Mutations at the interface between a nanobody and a biotin attachment protein

A surface that mixes carboxylates, nonpolar side chains and exposed backbone poses a chemical problem: a binder must cover the nonpolar parts while replacing the hydrogen bonds that the polar parts make with water. The site considered here, on a biotin attachment protein from Alphaproteobacteria, is such a surface, with acidic loops beside strands bearing valine, proline and leucine.

The target, possibly one domain of the full protein, has the sequence: MADSVPLVVPDGLWEEDDAEAVVSAWLYEEGDCVTEGRVICELMVEKVSFDIEAPASGILKIVAKKEVSVSRGDLLAQIEA

The starting nanobody has the sequence: EVQLVESGGGLVQPGGSLRLSCAASGFTFSSYGMSWVRQAPGKGLEWVSYISSKGNRTNYADSVKGRFTISRDNSKNTLYLQMNSLRAEDTASYYCARLGARWPESGVWGQGTLVTVSS

Computed backbone of the complex, before any changes:
């Protein structure tokens, strides 16, 4: 198992190829320990908010900071177990 | 059908360089962030690098930072990995990937291209 688990923007949240999300909130800070399945990030697409859960338990390494625009498949964070 | 096809692997001496390419088809390449992932013989998958859909944001695993450069050409639907200062521990199969929500089981993966770094 790799030491780092990537968290990306999921593919199924919206269908429009030209739409992007904005990272509206991180509920934990850089370096915090997070638990698999807990909501750690919120994305906003055209006034709709989506909750993003931690893909594993471990140390949060934020890559896409609050207010950054992201597309599907973009890296949001890494979880270091 | 979504397809990712890697090329450019080979045998190289320590300190050498290689450039990997990945041809993408079957989806709107410019609308997705992309990654390189590697698997050393007998080891698990290791995420190596990421590039955003527009190419303006990149990130690297600590083990390759400063030596590898990810890039993309959205007009050619192609992802690249420039690997410099190669070391024996970089020996692996390298995969182009459009990662999904669940590492490592979701997403779209290529077949891989083998890079061997040996004296």
């Amino acid at each position: 198992m790799a030491d780092s688990v990537p968290l990306v923007v999921p593919d199924g949240l919206w269908e429009e190829d030209d739409a992007e999300a904005v990272v509206s909130a991180w509920l934990y800070e850089e370096g915090d320990c997070v638990t698999e399945g807990r909501v750690i990030c919120e994305l906003m697409v055209e006034k709709v908010s989506f909750d993003i859960e931690a893909p594993a338990s471990g140390i949060l390494k934020i890559v896409a900071k609050k207010e950054v625009s992201v597309s599907r498949g973009d890296l949001l964070a890494q979880i270091e177990a | 059908e979504v397809q990712l096809v890697e090329s450019g692997g080979g045998l190289v001496q320590p300190g050498g360089s290689l450039r990997l390419s990945c041809a993408a088809s079957g989806f709107t390449f410019s609308s997705y962030g992309m990654s390189w992932v590697r698997q050393a013989p007998g080891k698990g998958l290791e995420w190596v690098s990421y590039i955003s859909s527009k190419g303006n944001r990149t990130n690297y695993a600590d083990s390759v930072k400063g030596r590898f450069t990810i890039s993309r050409d959205n007009s050619k639907n192609t992802l690249y990995l420039q690997m410099n200062s190669l070391r024996a521990e970089d020996t692996a199969s390298y995969y182009c990937a459009r990662l999904g929500a669940r590492w490592p089981e979701s997403g779209v993966w290529g077949q891989g291209t083998l890079v061997t770094v040996s004296s």

Numbering runs sequentially along each chain rather than by an antibody scheme, and residues belong to the binder unless marked as the target's. Every structure and outcome is a computational prediction, with nothing measured in the laboratory. Each candidate is made from, and compared with, the current lead, which is initially the starting nanobody.

With G33R in CDR1 and G100V in CDR3, the binder is predicted to bind far worse. The backbone of G33 hydrogen bonds to target D74 and to the backbone of target R72, while G100 only grazes target V8. The mutant cannot be placed reliably on the target. Crowding is a plausible cause, but the two mutations cannot be judged separately here.

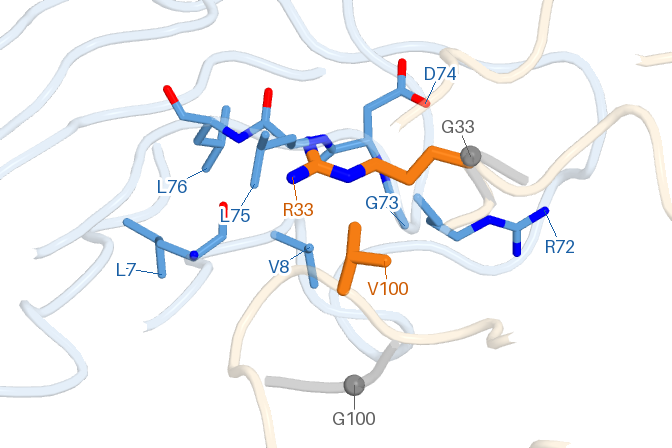
G33R and G100V are laid onto the earlier pose, with old side chains gray, new ones orange and target residues, including V8, R72 and D74, blue. Each close-up shows one of several predicted models, with close polar atoms joined by dashes; a bond that most other predictions lack is treated as absent in the text.

The candidate carrying S31G and Y32R in CDR1 looks like a large step backward in the prediction. In the current lead, S31 rests against target D17 and hydrogen bonds to its backbone, and Y32 lies against target D11 and R72, hydrogen bonding to the aspartate. No dependable binding mode emerges, so added positive charge is evidently no guarantee on this acidic surface.

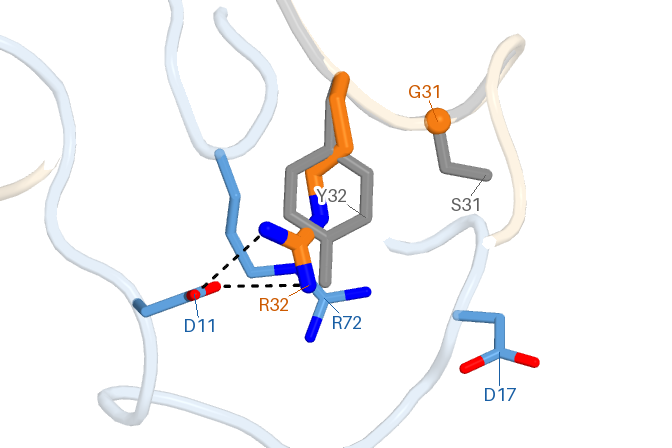
S31G and Y32R are shown with target D11, D17 and R72.

If the binder takes on G33E, its engagement with the target will likely be severely impaired. The backbone hydrogen bonds of G33 to target R72 and D74 give way to an uncertain complex. This mutation stands alone, and suggests that the chains approach too closely to admit a glutamate, whose charge may also repel the aspartate.

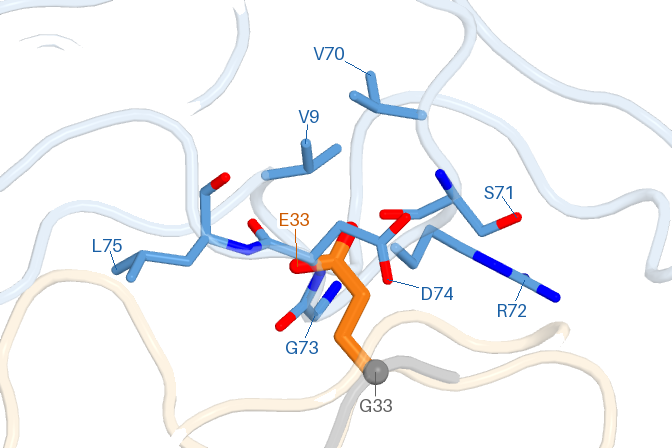
G33E is laid onto the earlier pose near target S71, R72, G73 and D74.

As for Y50I in CDR2, predicted binding ends up far weaker. Y50 lies against target D74 and L75, whereas the isoleucine mutant finds no convincing position. A branched aliphatic side chain may be a poor substitute for a flat ring bearing a polar group.

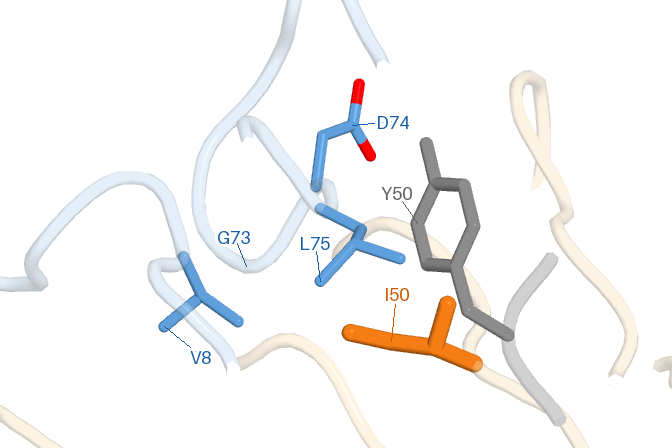
Y50I is shown with target V8, G73, D74 and L75.

The Y32H mutant appears, as modelled, to be a major setback. The tyrosine hydrogen bonds to target D11 and covers both it and target R72, but with histidine the complex is too uncertain to describe. The shorter ring probably cannot match the reach of the phenolic hydroxyl.

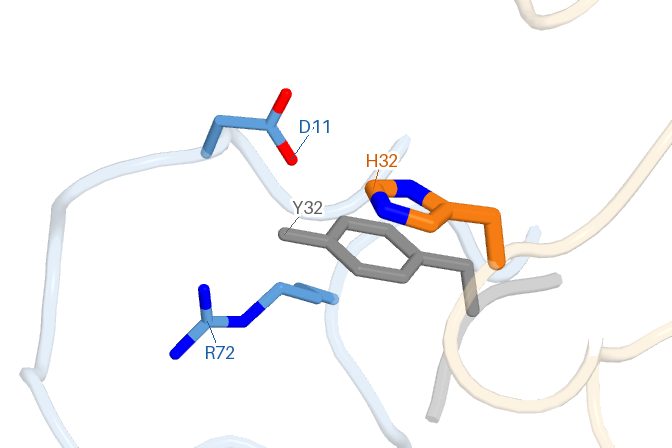
Y32H is shown with target D11 and R72.

With S53A in CDR2, engagement is expected to be enhanced. The serine's hydrogen bond to target S71 disappears, the backbone bond to target D74 persists, and Y50 gains a hydrogen bond to the backbone of target L75. The hydroxyl seems dispensable, and removing it may let CDR2 settle more favorably. This candidate becomes the current lead.

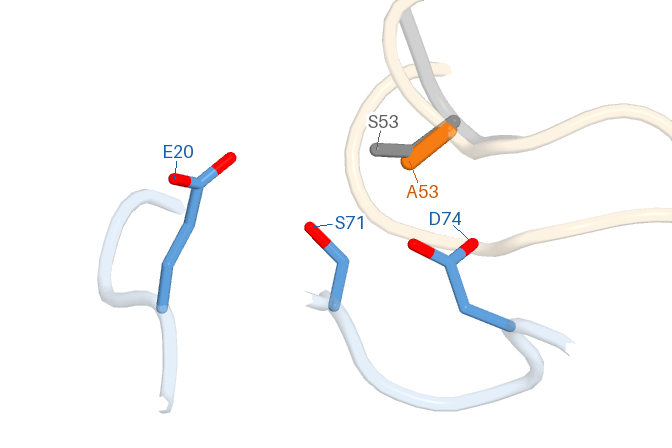
S53A is shown with target E20, S71 and D74.

Given T28I in CDR1 and A101L in CDR3, the binder is computed to bind worse. I28 still touches target D17 but lacks the threonine's hydrogen bond, and S31 no longer rests against that aspartate. A101 sits against target P10, whereas the larger leucine only brushes target L7, V8, P10 and P55. Either change could account for the decline.

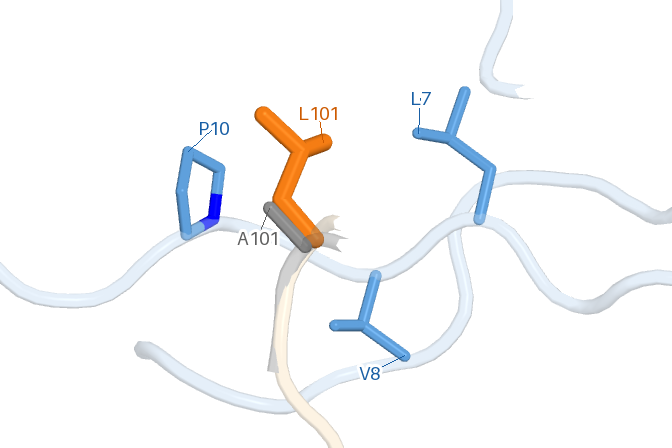
A101L is shown with target L7, V8 and P10.

The K54H mutation in CDR2 looks essentially neutral in the prediction. A salt bridge to target E20 becomes a hydrogen bond, and framework W47 gains contact with target P6. The glutamate may be served about equally by either polar partner. The current lead keeps K54.

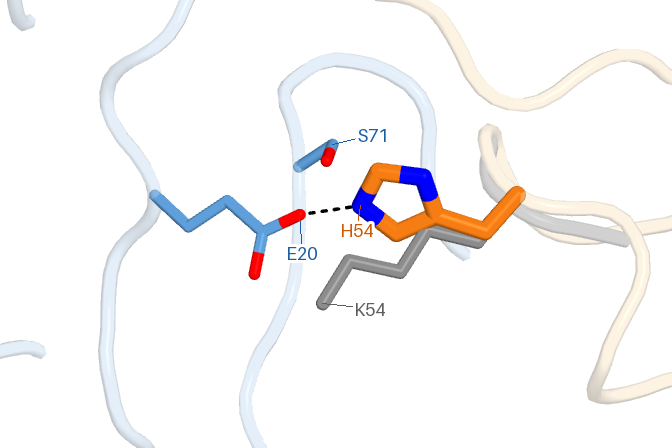
K54H is shown with target E20 and S71.

If the binder takes on Y50H, its engagement is predicted to improve. Histidine keeps the tyrosine's contact with target D74 and L75 and the hydrogen bond to the leucine's backbone, and adds a bond to the backbone of target G73. Read alongside Y50I, this suggests that the exposed main chain suits a flat ring able to hydrogen bond. Y50H joins S53A in the current lead.

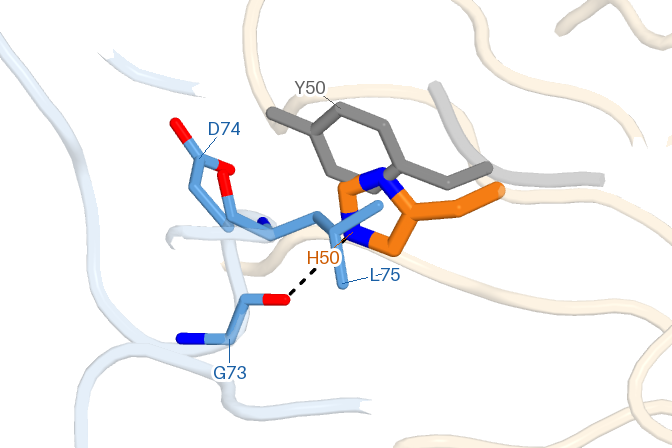
Y50H is shown with target G73, D74 and L75.

As for R57P in CDR2, the binder is expected to bind about as well as before. The arginine forms a salt bridge with target D74, while proline makes no lasting contact. That bridge apparently contributes little, perhaps because other CDR2 residues already engage the aspartate. The mutation is not carried forward.

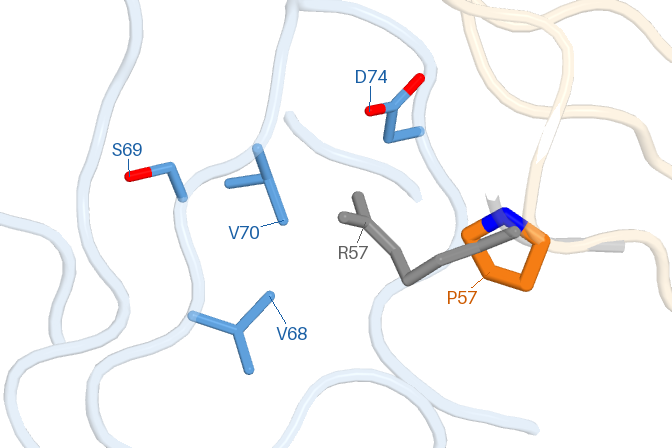
R57P is shown with target V68, S69, V70 and D74.

The L99M mutation in CDR3 looks like a step backward in the model. Both side chains lie against target P6 and V8, so the contacts do not explain the difference. The greater flexibility of methionine is one possible cost.

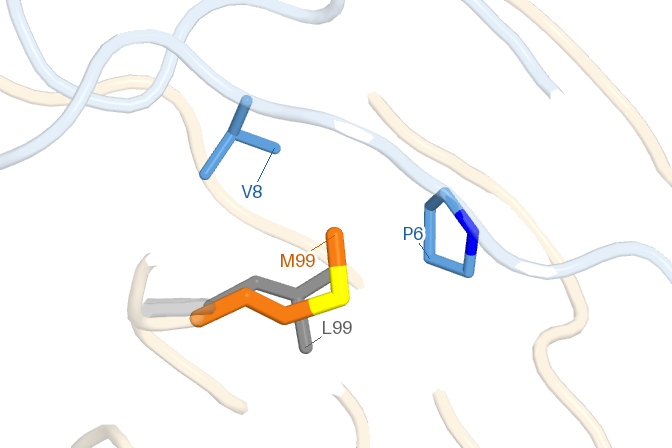
L99M is shown with target P6 and V8.

With G100A, engagement is predicted to be impaired. Alanine, like glycine, only skims target V8, and R102 even gains a salt bridge with target E36. These contacts offer no clear cause, although CDR3 may need the backbone freedom of glycine.

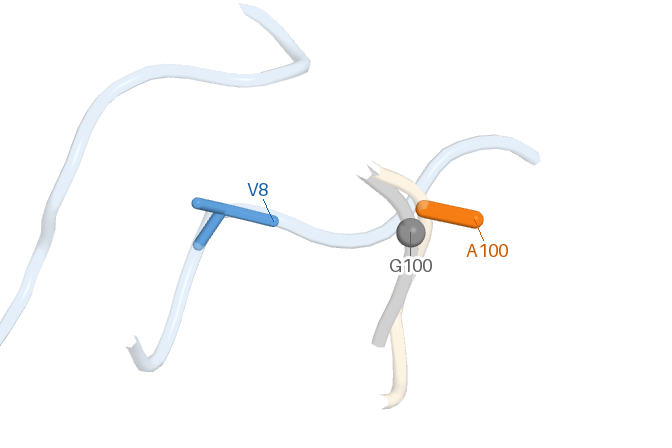
G100A is shown with target V8.

In the case of G33A, modelled binding ends up far weaker. Alanine presses against target G73 and D74, and the backbone hydrogen bond to target R72 is lost. Y32 also loses a hydrogen bond to that arginine, and T28 and S31 cease to rest against target D17, although W47 gains contact with target L75. A single methyl group seems enough to displace CDR1.

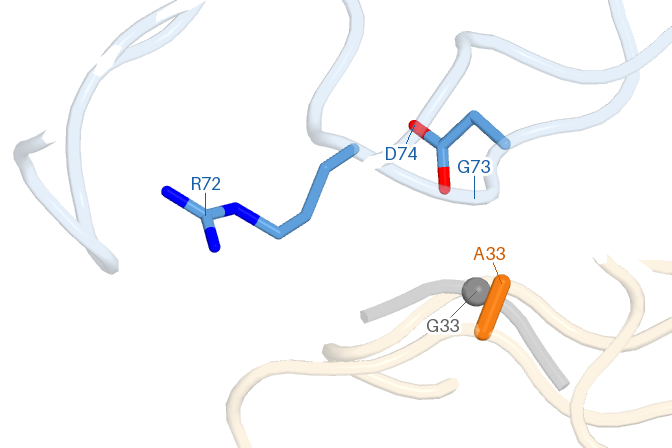
G33A is shown with target R72, G73 and D74.

The candidate carrying S31K in CDR1 and W103Y in CDR3 looks like a large improvement in the prediction. K31 stays against target D17 without the serine's hydrogen bond to the backbone; its charge may suit this acidic loop, though no salt bridge appears. W103 lies on target V5 and P6, whereas Y103 has no persistent contact.

Elsewhere, framework V37 meets target M1, A101 takes over from L99 against target V8, and E46 comes near the like-charged target D3. T28 no longer rests on target D17, and Y32 loses its hydrogen bond to target R72. The gain may reflect this wider rearrangement and cannot be assigned to either mutation alone. Both enter the current lead.

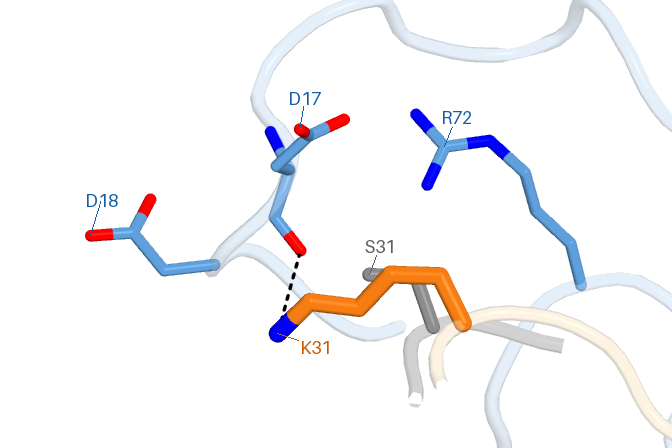
S31K is shown with target D17, D18 and R72.

If the binder takes on E105F in CDR3, its engagement is expected to weaken. The glutamate hydrogen bonds to the backbone of target M1, while phenylalanine merely grazes target P6. V37 and W109 lose contact with target M1, and new contacts of L99 with target V8 and P104 with target P6 do not compensate. E105 may help hold the target's N-terminus against the framework.

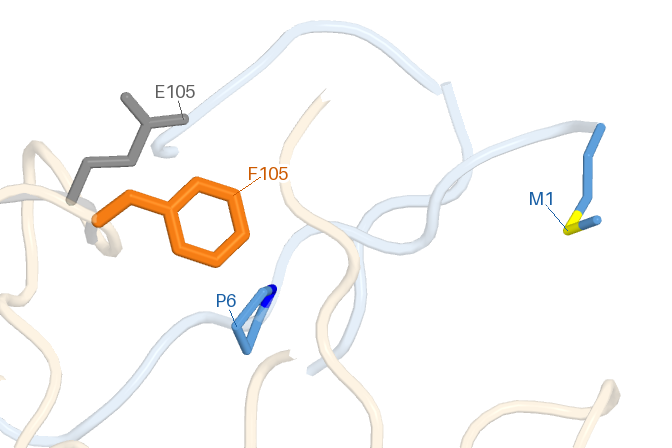
E105F is shown with target M1 and P6.

As for G33N, the binder is predicted to bind far worse. Glycine pairs with the backbone of target R72, but asparagine yields no trustworthy complex. A neutral polar side chain thus fails as the acidic and small nonpolar ones do, pointing to space or backbone geometry as the constraint.

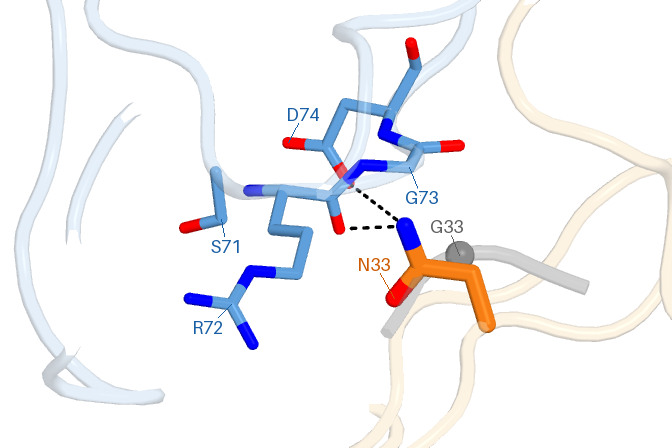
G33N is shown with target S71, R72, G73 and D74.

The candidate combining G33S with R98Y in CDR3 appears far poorer when modelled. The current lead has the backbone bond from G33 to target R72 and a salt bridge from R98 to target D11, while the mutant's placement is unresolved. Given the other results at position 33, serine could suffice to explain this, leaving the value of R98 uncertain.

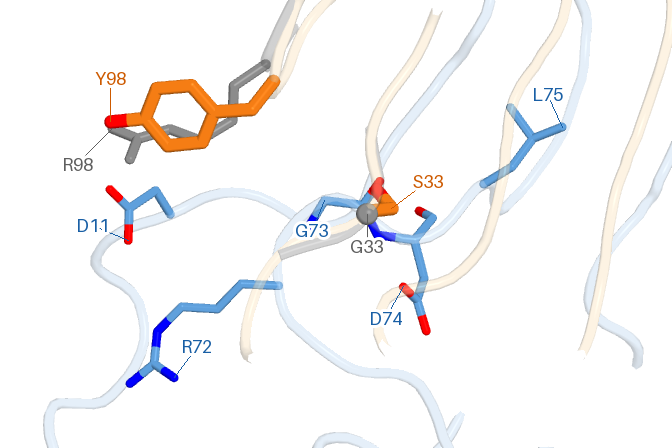
G33S and R98Y are laid onto the earlier pose near target D11, R72, G73 and D74.

With P104I in CDR3, engagement is predicted to be greatly impaired. Proline sits against target P55, whereas isoleucine finds no stable partner. Y103 moves onto target V5 and P6, V37 leaves target M1, and L45 loses its backbone pairing with target A2. The rigid proline may set a loop shape that permits these framework contacts.

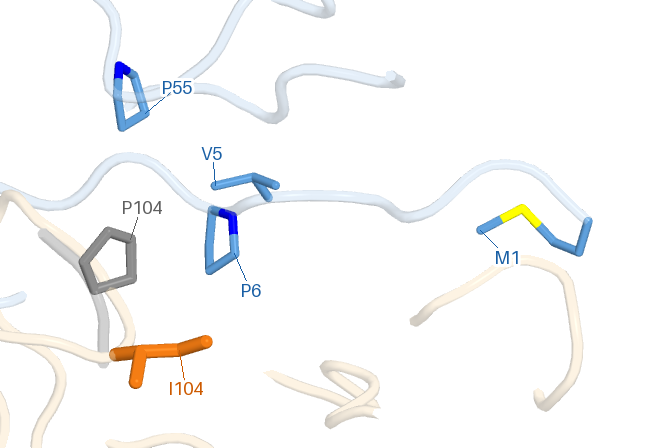
P104I is shown with target M1, V5, P6 and P55.

In the case of Y32K, computed binding ends up far weaker. Lysine keeps contact with target R72 and forms a salt bridge with target D17, but abandons target D11. K31 loses contact with target D17 and V37 with target M1, while L99 and Y103 gain contacts among target V5, P6 and V8. As with histidine, the likely shortfall is a failure to span target D11 and R72 as tyrosine does.

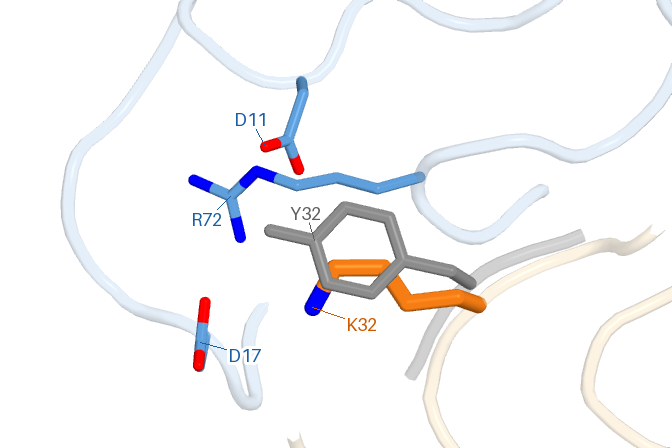
Y32K is shown with target D11, D17 and R72.

The best design overall carries S31K, Y50H, S53A and W103Y. It is predicted to bind far better than the starting nanobody, and its interface is modelled with confidence.

Its sequence is: EVQLVESGGGLVQPGGSLRLSCAASGFTFSKYGMSWVRQAPGKGLEWVSHISAKGNRTNYADSVKGRFTISRDNSKNTLYLQMNSLRAEDTASYYCARLGARYPESGVWGQGTLVTVSS

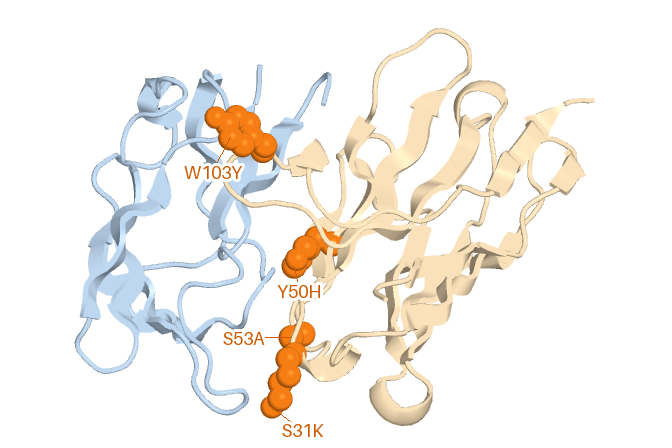
The whole final complex is shown with the target pale blue, the binder pale orange and the side chains that differ from the start as orange spheres.

Taken together, the predictions favor a binder that lies close against the target loop from R72 to L75 and satisfies its backbone. That means glycine at position 33, a hydrogen-bonding ring at 50, where histidine outperforms tyrosine, and alanine in preference to serine at 53. Tyrosine at 32 links this loop to target D11, which also pairs with R98. Lysine at 31 and tyrosine at 103 are favored as a pair. In CDR3, the preference is for leucine at 99 against target P6, glycine at 100, proline at 104 and glutamate at 105, the latter two apparently helping the framework meet the target's N-terminus.

There is more latitude at position 54, which accepts lysine or histidine, and at 57, which tolerates proline. The predictions argue against adding a side chain at 33 or 100, exchanging Y32 for histidine or a basic residue, and placing isoleucine at 50 or 104, methionine at 99 or phenylalanine at 105. Despite the acidity of the site, they reward close fit and hydrogen bonds to the target backbone more consistently than additional salt bridges.